# Editing a minibinder against a B3/B4 tRNA-binding domain-containing protein

The starting design is a helical, 82-residue minibinder set against a B3/B4 tRNA-binding domain-containing protein from Desulfovibrionaceae. Every structure and binding outcome here is predicted, not measured.

Target sequence: MSALNVTIDPSIKGAWPEARLGCFIYTADVRAREDSLWTCLENEVAPYLKTMLETTPLAQIPNLAESRKAYKAFGKDPGRFRVSSESLYRRVRQGKALYQINSVVDANNLVSLETGFSLGSYDTARIGADIVFRLGKAGEVYPGIGKDDIALENMPLLADGEGAFGSPTSDSTRAMITQETRSCLTVVFSFSARSKLEEALALTVKRFGQYANPSHAESFIIE

Starting design: MEERKERLKERLEALLDAQSIVEDLYERVKEEGVGNPEVLKALVKILLAIEDEIEDTMDELGEIVGFRPRFRDFLTPSDFLD

Predicted starting complex, target first:
Amino acid sequence: MSALNVTIDPSIKGAWPEARLGCFIYTADVRAREDSLWTCLENEVAPYLKTMLETTPLAQIPNLAESRKAYKAFGKDPGRFRVSSESLYRRVRQGKALYQINSVVDANNLVSLETGFSLGSYDTARIGADIVFRLGKAGEVYPGIGKDDIALENMPLLADGEGAFGSPTSDSTRAMITQETRSCLTVVFSFSARSKLEEALALTVKRFGQYANPSHAESFIIE
Amino acid sequence: MEERKERLKERLEALLDAQSIVEDLYERVKEEGVGNPEVLKALVKILLAIEDEIEDTMDELGEIVGFRPRFRDFLTPSDFLD
Repeated sequence: MSALNVTIDPSIKGAWPEARLGCFIYTADVRAREDSLWTCLENEVAPYLKTMLETTPLAQIPNLAESRKAYKAFGKDPGRFRVSSESLYRRVRQGKALYQINSVVDANNLVSLETGFSLGSYDTARIGADIVFRLGKAGEVYPGIGKDDIALENMPLLADGEGAFGSPTSDSTRAMITQETRSCLTVVFSFSARSKLEEALALTVKRFGQYANPSHAESFIIE
Repeated sequence: MEERKERLKERLEALLDAQSIVEDLYERVKEEGVGNPEVLKALVKILLAIEDEIEDTMDELGEIVGFRPRFRDFLTPSDFLD
């Protein structure tokens, strides 16, 4: 497994000193579905969250609230450029079924719902070893899923030598997880206190262990 | 179809502006200790109503564009707005 060198650009730390990444690197046997994960999500997690969200505005959910405030500090409108955890909560609040995608993406989304953090999962065969978490530049874009290019200016994002590939809001298709994927990186995008990220990363390791059959796994925090 | 899409985009922008205004007001009331619990409760109800209307508008826009959920699987207002 190739070593990854992950860093946070000073412009992010300057605008939001609590910005950190929880990183989980592993080999996975990606399955089209994992029924036990789906059962946990639909029968335990989603019903609990639906009840809680009846009285809690989405922008006040811990860890999600901090992500929205961090986006404002970067100059990125969090109402227009939702972090992915917010999008998941909105679907649950409306009582709509979540999409079952594959075992890795579904575990990613389960942890996101359980923690309020946005997570991204990436095929490391499709990204370079030197990864920087930085703000997007004026004019920078990548193609969105099923739509036109996503404007990346002032968005906190992950980039390698070929450019941006993921963010708390959305990912490029370049590094997406498929059934052919073997080597994976899952990132917890944190704008909260370190202790909150430590809890979320521990839960990430636990949930992926339960549902994604990871091996050669390693986790660490970047600050 | 194109006119309906544009009206939905305008509605979405207005709802996002309203959300931002009420969120800012909520935080000011909470932080300044003017702390009438009934005012904060009312602001929460307004926020929840705005959030519902935003999501309904997003659902209508999503139907027009034929959203396909395969990866990180959701649309955001930025997917429809400039």

The binder sits on a positively charged surface. Acidic residues on helix 1 pair with target R68, K72 and R80, while helix 2 covers target P57 and forms salt bridges with target R82, R90, R93 and K96. Helix 3 reaches target L88 and D171, and helix 4 lies along the target's R80–R82 loop. This is the first working design, the one that mutants are built on and compared with until one outperforms it.

## R72→K

After R72→K, does the binder hold the target more or less avidly?

Result: Apparently neither; predicted binding is about the same. On helix 3, lysine keeps arginine's salt bridge to target D171 and its hydrogen bond to the target L119 backbone. Bonds to target S84 and S167 disappear, which suggests they are dispensable. R72 stays.

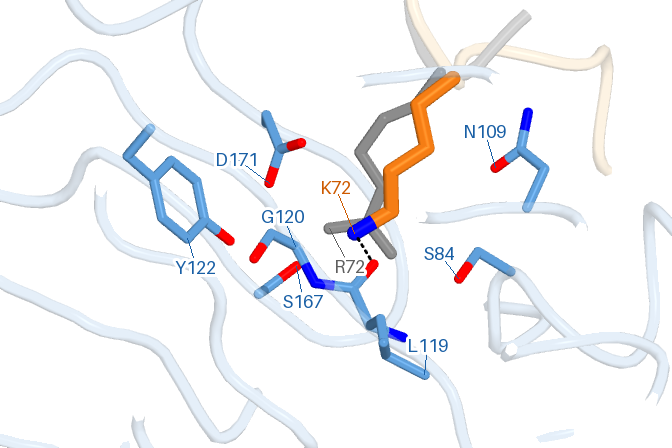
R72→K near target S84, L119, S167 and D171, with the old side chain gray, the new one orange and target residues blue. Dashes in these pictures mark polar contacts in a single prediction; only those that persist from model to model count as bonds in the text.

## L47→F, E55→R and D59→E

What do L47→F, E55→R and D59→E mean for target engagement?

Result: Probably far weaker engagement, and the edits are dropped. In the working design, these helix 2 residues meet target P57, R82/R90 and Q94/K96, respectively. The mutant cannot be placed reliably, so its contacts are unknown. Reversing binder E55's charge beside target arginines is a plausible cause, though no edit is isolated.

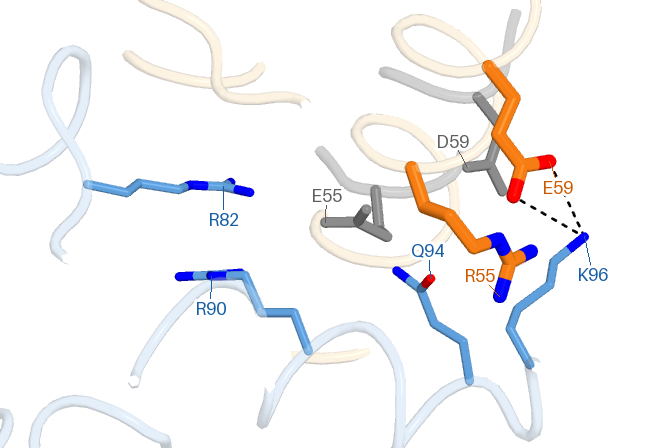
E55→R and D59→E with target R82, R90, Q94 and K96.

## L48→W

Does L48→W tend to improve or spoil binding?

Result: It seems to do neither in the prediction. On helix 2, leucine rests against target T55 and P57, whereas tryptophan lies against target L53, L58 and R93. Elsewhere, binder E51 gains a salt bridge to target R90 and binder D24 loses one to target K72. The changes may cancel, and L48 stays.

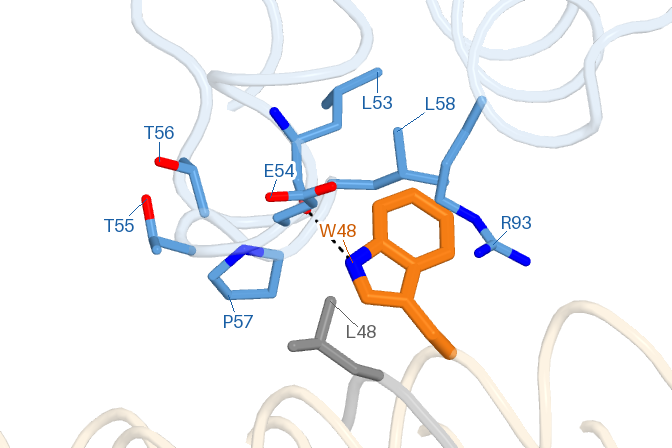
L48→W beside target L53, T55, P57, L58 and R93.

## Y26→L

Does Y26→L do anything to binding at all?

Result: Not really; it is predicted to be neutral. Leucine on helix 1 leans on target Q60 as tyrosine does, so the aromatic ring appears unnecessary. The working design keeps Y26.

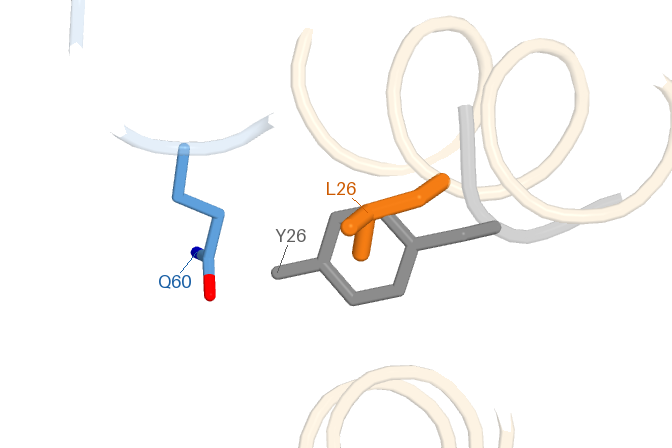
Y26→L beside target Q60.

## E27→L, D52→E and R72→L

What is the call on E27→L, D52→E and R72→L: keep, cut or indifferent?

Result: Indifferent; computed binding is flat, and none is adopted. Binder position 27 loses a glancing contact with target K69, and position 52 its salt bridge to target R93. Binder L72 trades arginine's polar bonds for nonpolar contact with target I101 and I145, which may compensate.

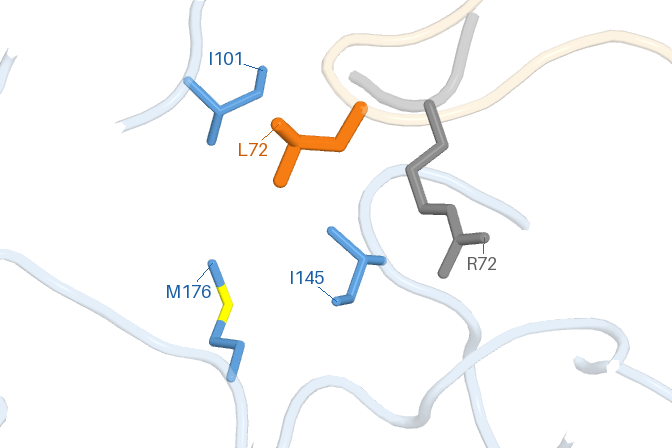
R72→L with target I101, I145 and M176, the old binder overlaid on the new pose.

## T76→N and S78→A

Do T76→N and S78→A make the binder less effective?

Result: No, it is predicted to be more effective, and both edits enter the working design. In the loop before helix 4, threonine bonds to the target R80 backbone, while asparagine bonds to that of target R82. Binder A78 gives up serine's side-chain hydrogen bond but keeps the backbone pairing with target R80 and the packing against R80 and F81. The pair may fit this target loop better, but neither edit can take the credit alone.

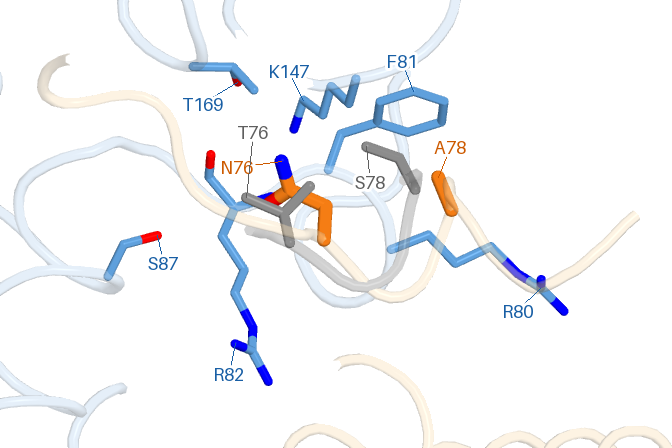
T76→N and S78→A along target R80, F81 and R82.

## E23→K, D56→E and A78→S

With E23→K, D56→E and A78→S, is binding more or less avid?

Result: Less avid, the prediction suggests, so the edits are set aside. Binder E23's salt bridge to target R68 gives way to a lysine close to target R68 and R90. That repulsion may outweigh binder E56's new salt bridge to target K96 and binder S78's restored hydrogen bond to the target R80 backbone. Losing the alanine could also contribute.

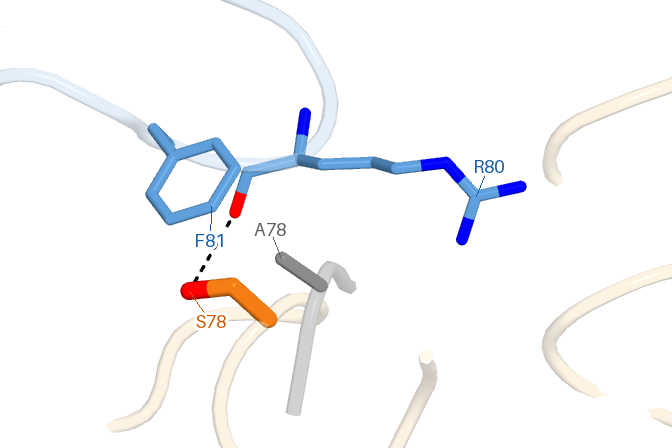
A78→S beside target R80 and F81.

## D59→R, D73→M and F74→L

What consequence should D59→R, D73→M and F74→L have for engagement?

Result: Weaker engagement is expected, and none is kept. Binder R59 replaces a salt bridge to target K96 with a like charge. On helix 3, M73 loses aspartate's hold on target I145 and K147, while L74 still meets target S87 and L88 but lacks the backbone hydrogen bond to target K147. Both repulsion and lost contacts could matter.

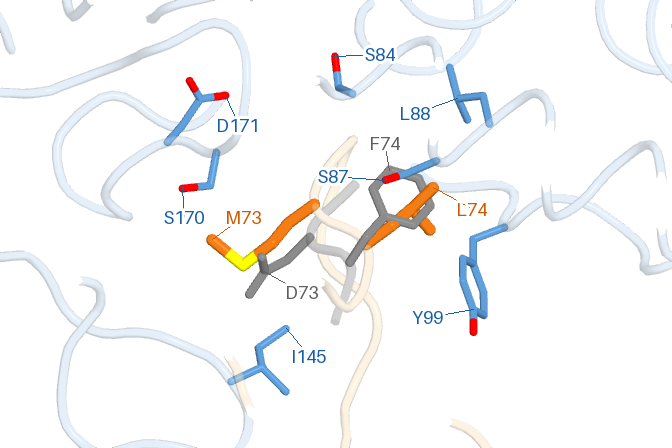
D73→M and F74→L with target S87, L88, Y99 and I145.

## Y26→K

Would Y26→K tend to help binding or harm it?

Result: Neither, as modelled. Lysine only grazes target Q60, where tyrosine packs against it, suggesting that this contact contributes little. Y26 remains.

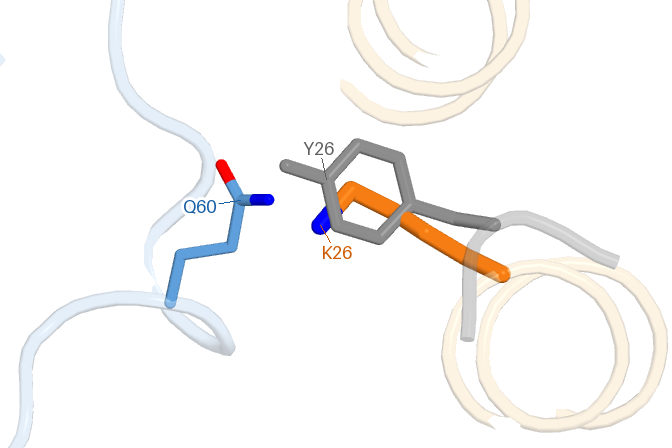
Y26→K next to target Q60.

## R70→I and L75→Y

Do R70→I and L75→Y make any difference to binding?

Result: Not really; the pair is computed to be neutral and is left out. Binder R70 has no lasting target contact, whereas I70 settles against target I145 and G146. Binder position 75 only brushes the target with either side chain. Packing lost elsewhere, at target L58 and R80, may offset the gain.

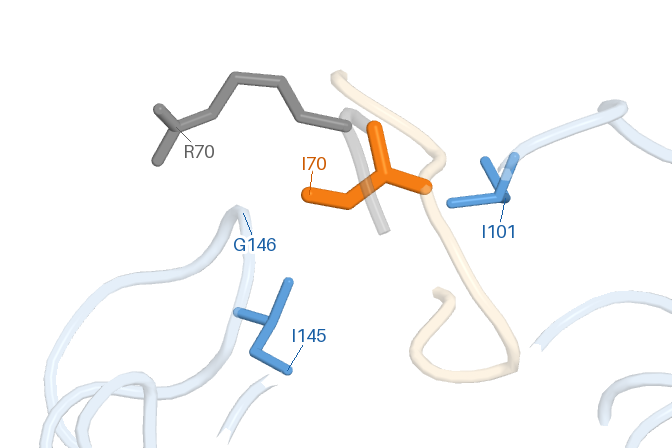
R70→I near target I101, I145 and G146.

## V44→S

Keep, cut or indifferent: where does V44→S fall?

Result: Keep; predicted binding improves, and S44 joins the working design. Serine on helix 2 rests on target P57 just as valine does. Further along, binder E51 gains a hydrogen bond to the target A59 backbone, and binder D52 loses its salt bridge to target R93. The smaller, polar side chain may let the helix seat better.

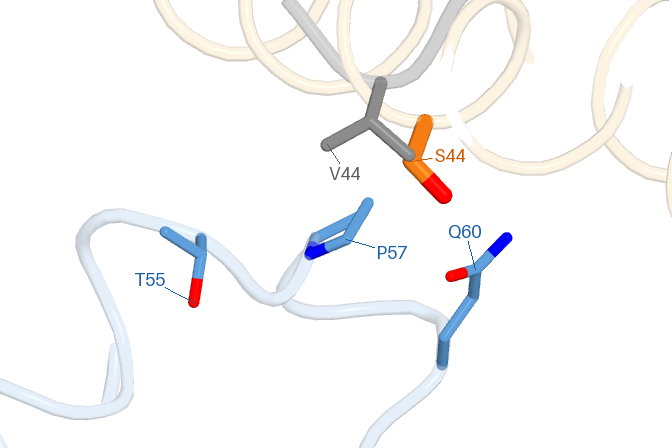
V44→S beside target T55, P57 and Q60.

## E23→Q

Does E23→Q render the binder less effective?

Result: No; it is predicted to be about equally effective, and E23 stays. Glutamine loses glutamate's salt bridges to target R68 and K72 and merely skims target A59 and Q60. A negative charge seems optional here, although the earlier mutant containing E23→K hints that a positive one is unwelcome.

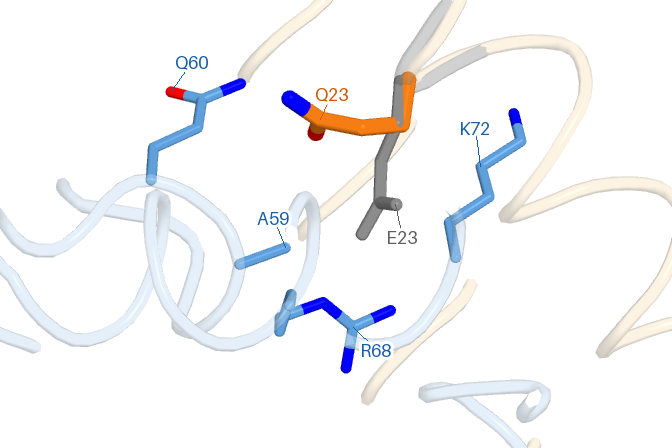
E23→Q with target A59, Q60, R68 and K72.

## E53→Q, V65→M and L75→M

After E53→Q, V65→M and L75→M, does the binder attach more or less avidly?

Result: More avidly, by prediction, and all three enter the working design. Binder positions 53 and 65 make no persistent target contact before or after. In the binder loop, M75 reaches target I145, a nonpolar partner that leucine does not engage. Helix 1 also gains contacts with target R80 and K72. The flexible methionine may help, but its share cannot be separated from the other edits.

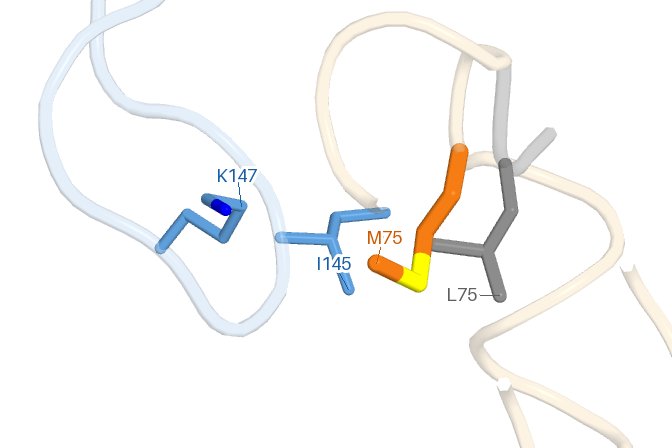
L75→M near target I145 and K147.

## Q19→R, S20→D and A78→D

How should engagement respond to Q19→R, S20→D and A78→D?

Result: It is predicted to be far weaker, and the edits are discarded. Binder R19 swaps a hydrogen bond to target R68 for like-charge proximity to target R68 and R82, though it pairs with target E86. Binder D20 loses serine's bonds to target K72 and approaches the target's acidic D77. Binder D78 adds a salt bridge to target R80, but the binder shifts and its L16 and D17 lose that arginine. Repulsion and displacement plausibly outweigh the new pairings.

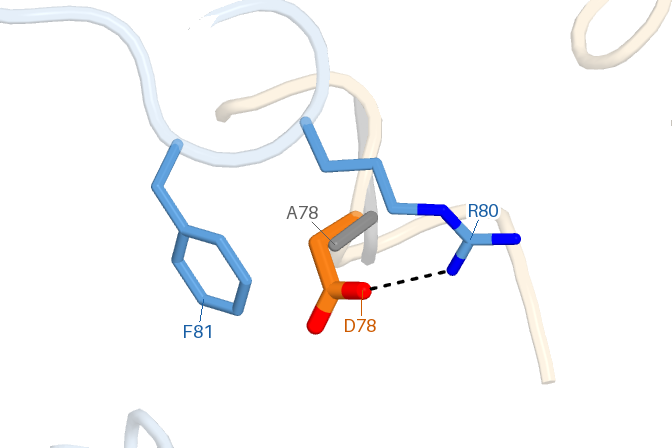
A78→D beside target R80 and F81.

## R70→A, F71→A and L81→R

Do R70→A, F71→A and L81→R tend to improve or spoil binding?

Result: They tend to spoil predicted binding and are not adopted. Binder A70 touches target Y99 without the former backbone hydrogen bond, and binder A71 loses phenylalanine's packing against target I145. Binder R81 puts positive charge near target R80, which leucine hardly reaches. Lost packing and repulsion are both reasonable explanations.

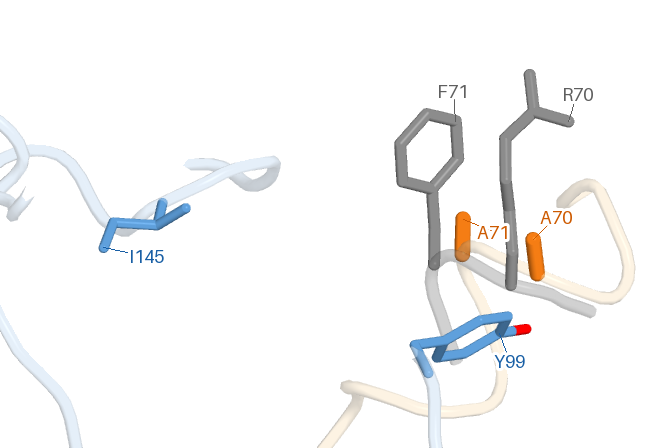
R70→A and F71→A with target Y99 and I145.

## What does this target want from a binder?

The best design carries V44→S, E53→Q, V65→M, L75→M, T76→N and S78→A. It is predicted to bind far better than the start, with a confidently modelled interface.

Final design: MEERKERLKERLEALLDAQSIVEDLYERVKEEGVGNPEVLKALSKILLAIEDQIEDTMDELGEIMGFRPRFRDFMNPADFLD

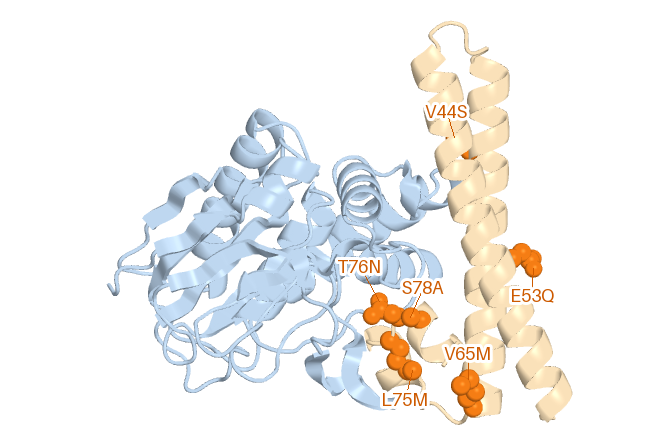
The final complex, with the target pale blue, the binder pale orange and side chains that differ from the start as orange spheres.

The predictions favor an acidic face toward the target's basic residues: binder D17 meets target R80, binder D24 target K72, binder E51 target R93, and binder E55 target R82 and R90. They also favor nonpolar packing, with binder L47 and L48 beside a small S44 over target P57, and the bulky binder F71, F74 and M75 around target I145. Along the target's R80–R82 loop, the preferred pairing is binder N76 and A78, both bonded to the target backbone.

Binder positions 26, 48 and 72 appear tolerant, and extra contacts alone do not ensure better predicted binding. The main thing to avoid is positive charge facing target arginines or lysines, as at binder positions 19, 23, 55, 59 and 81. Every mutant predicted to bind worse includes such an edit, though always alongside others, so the warning rests on the recurring pattern.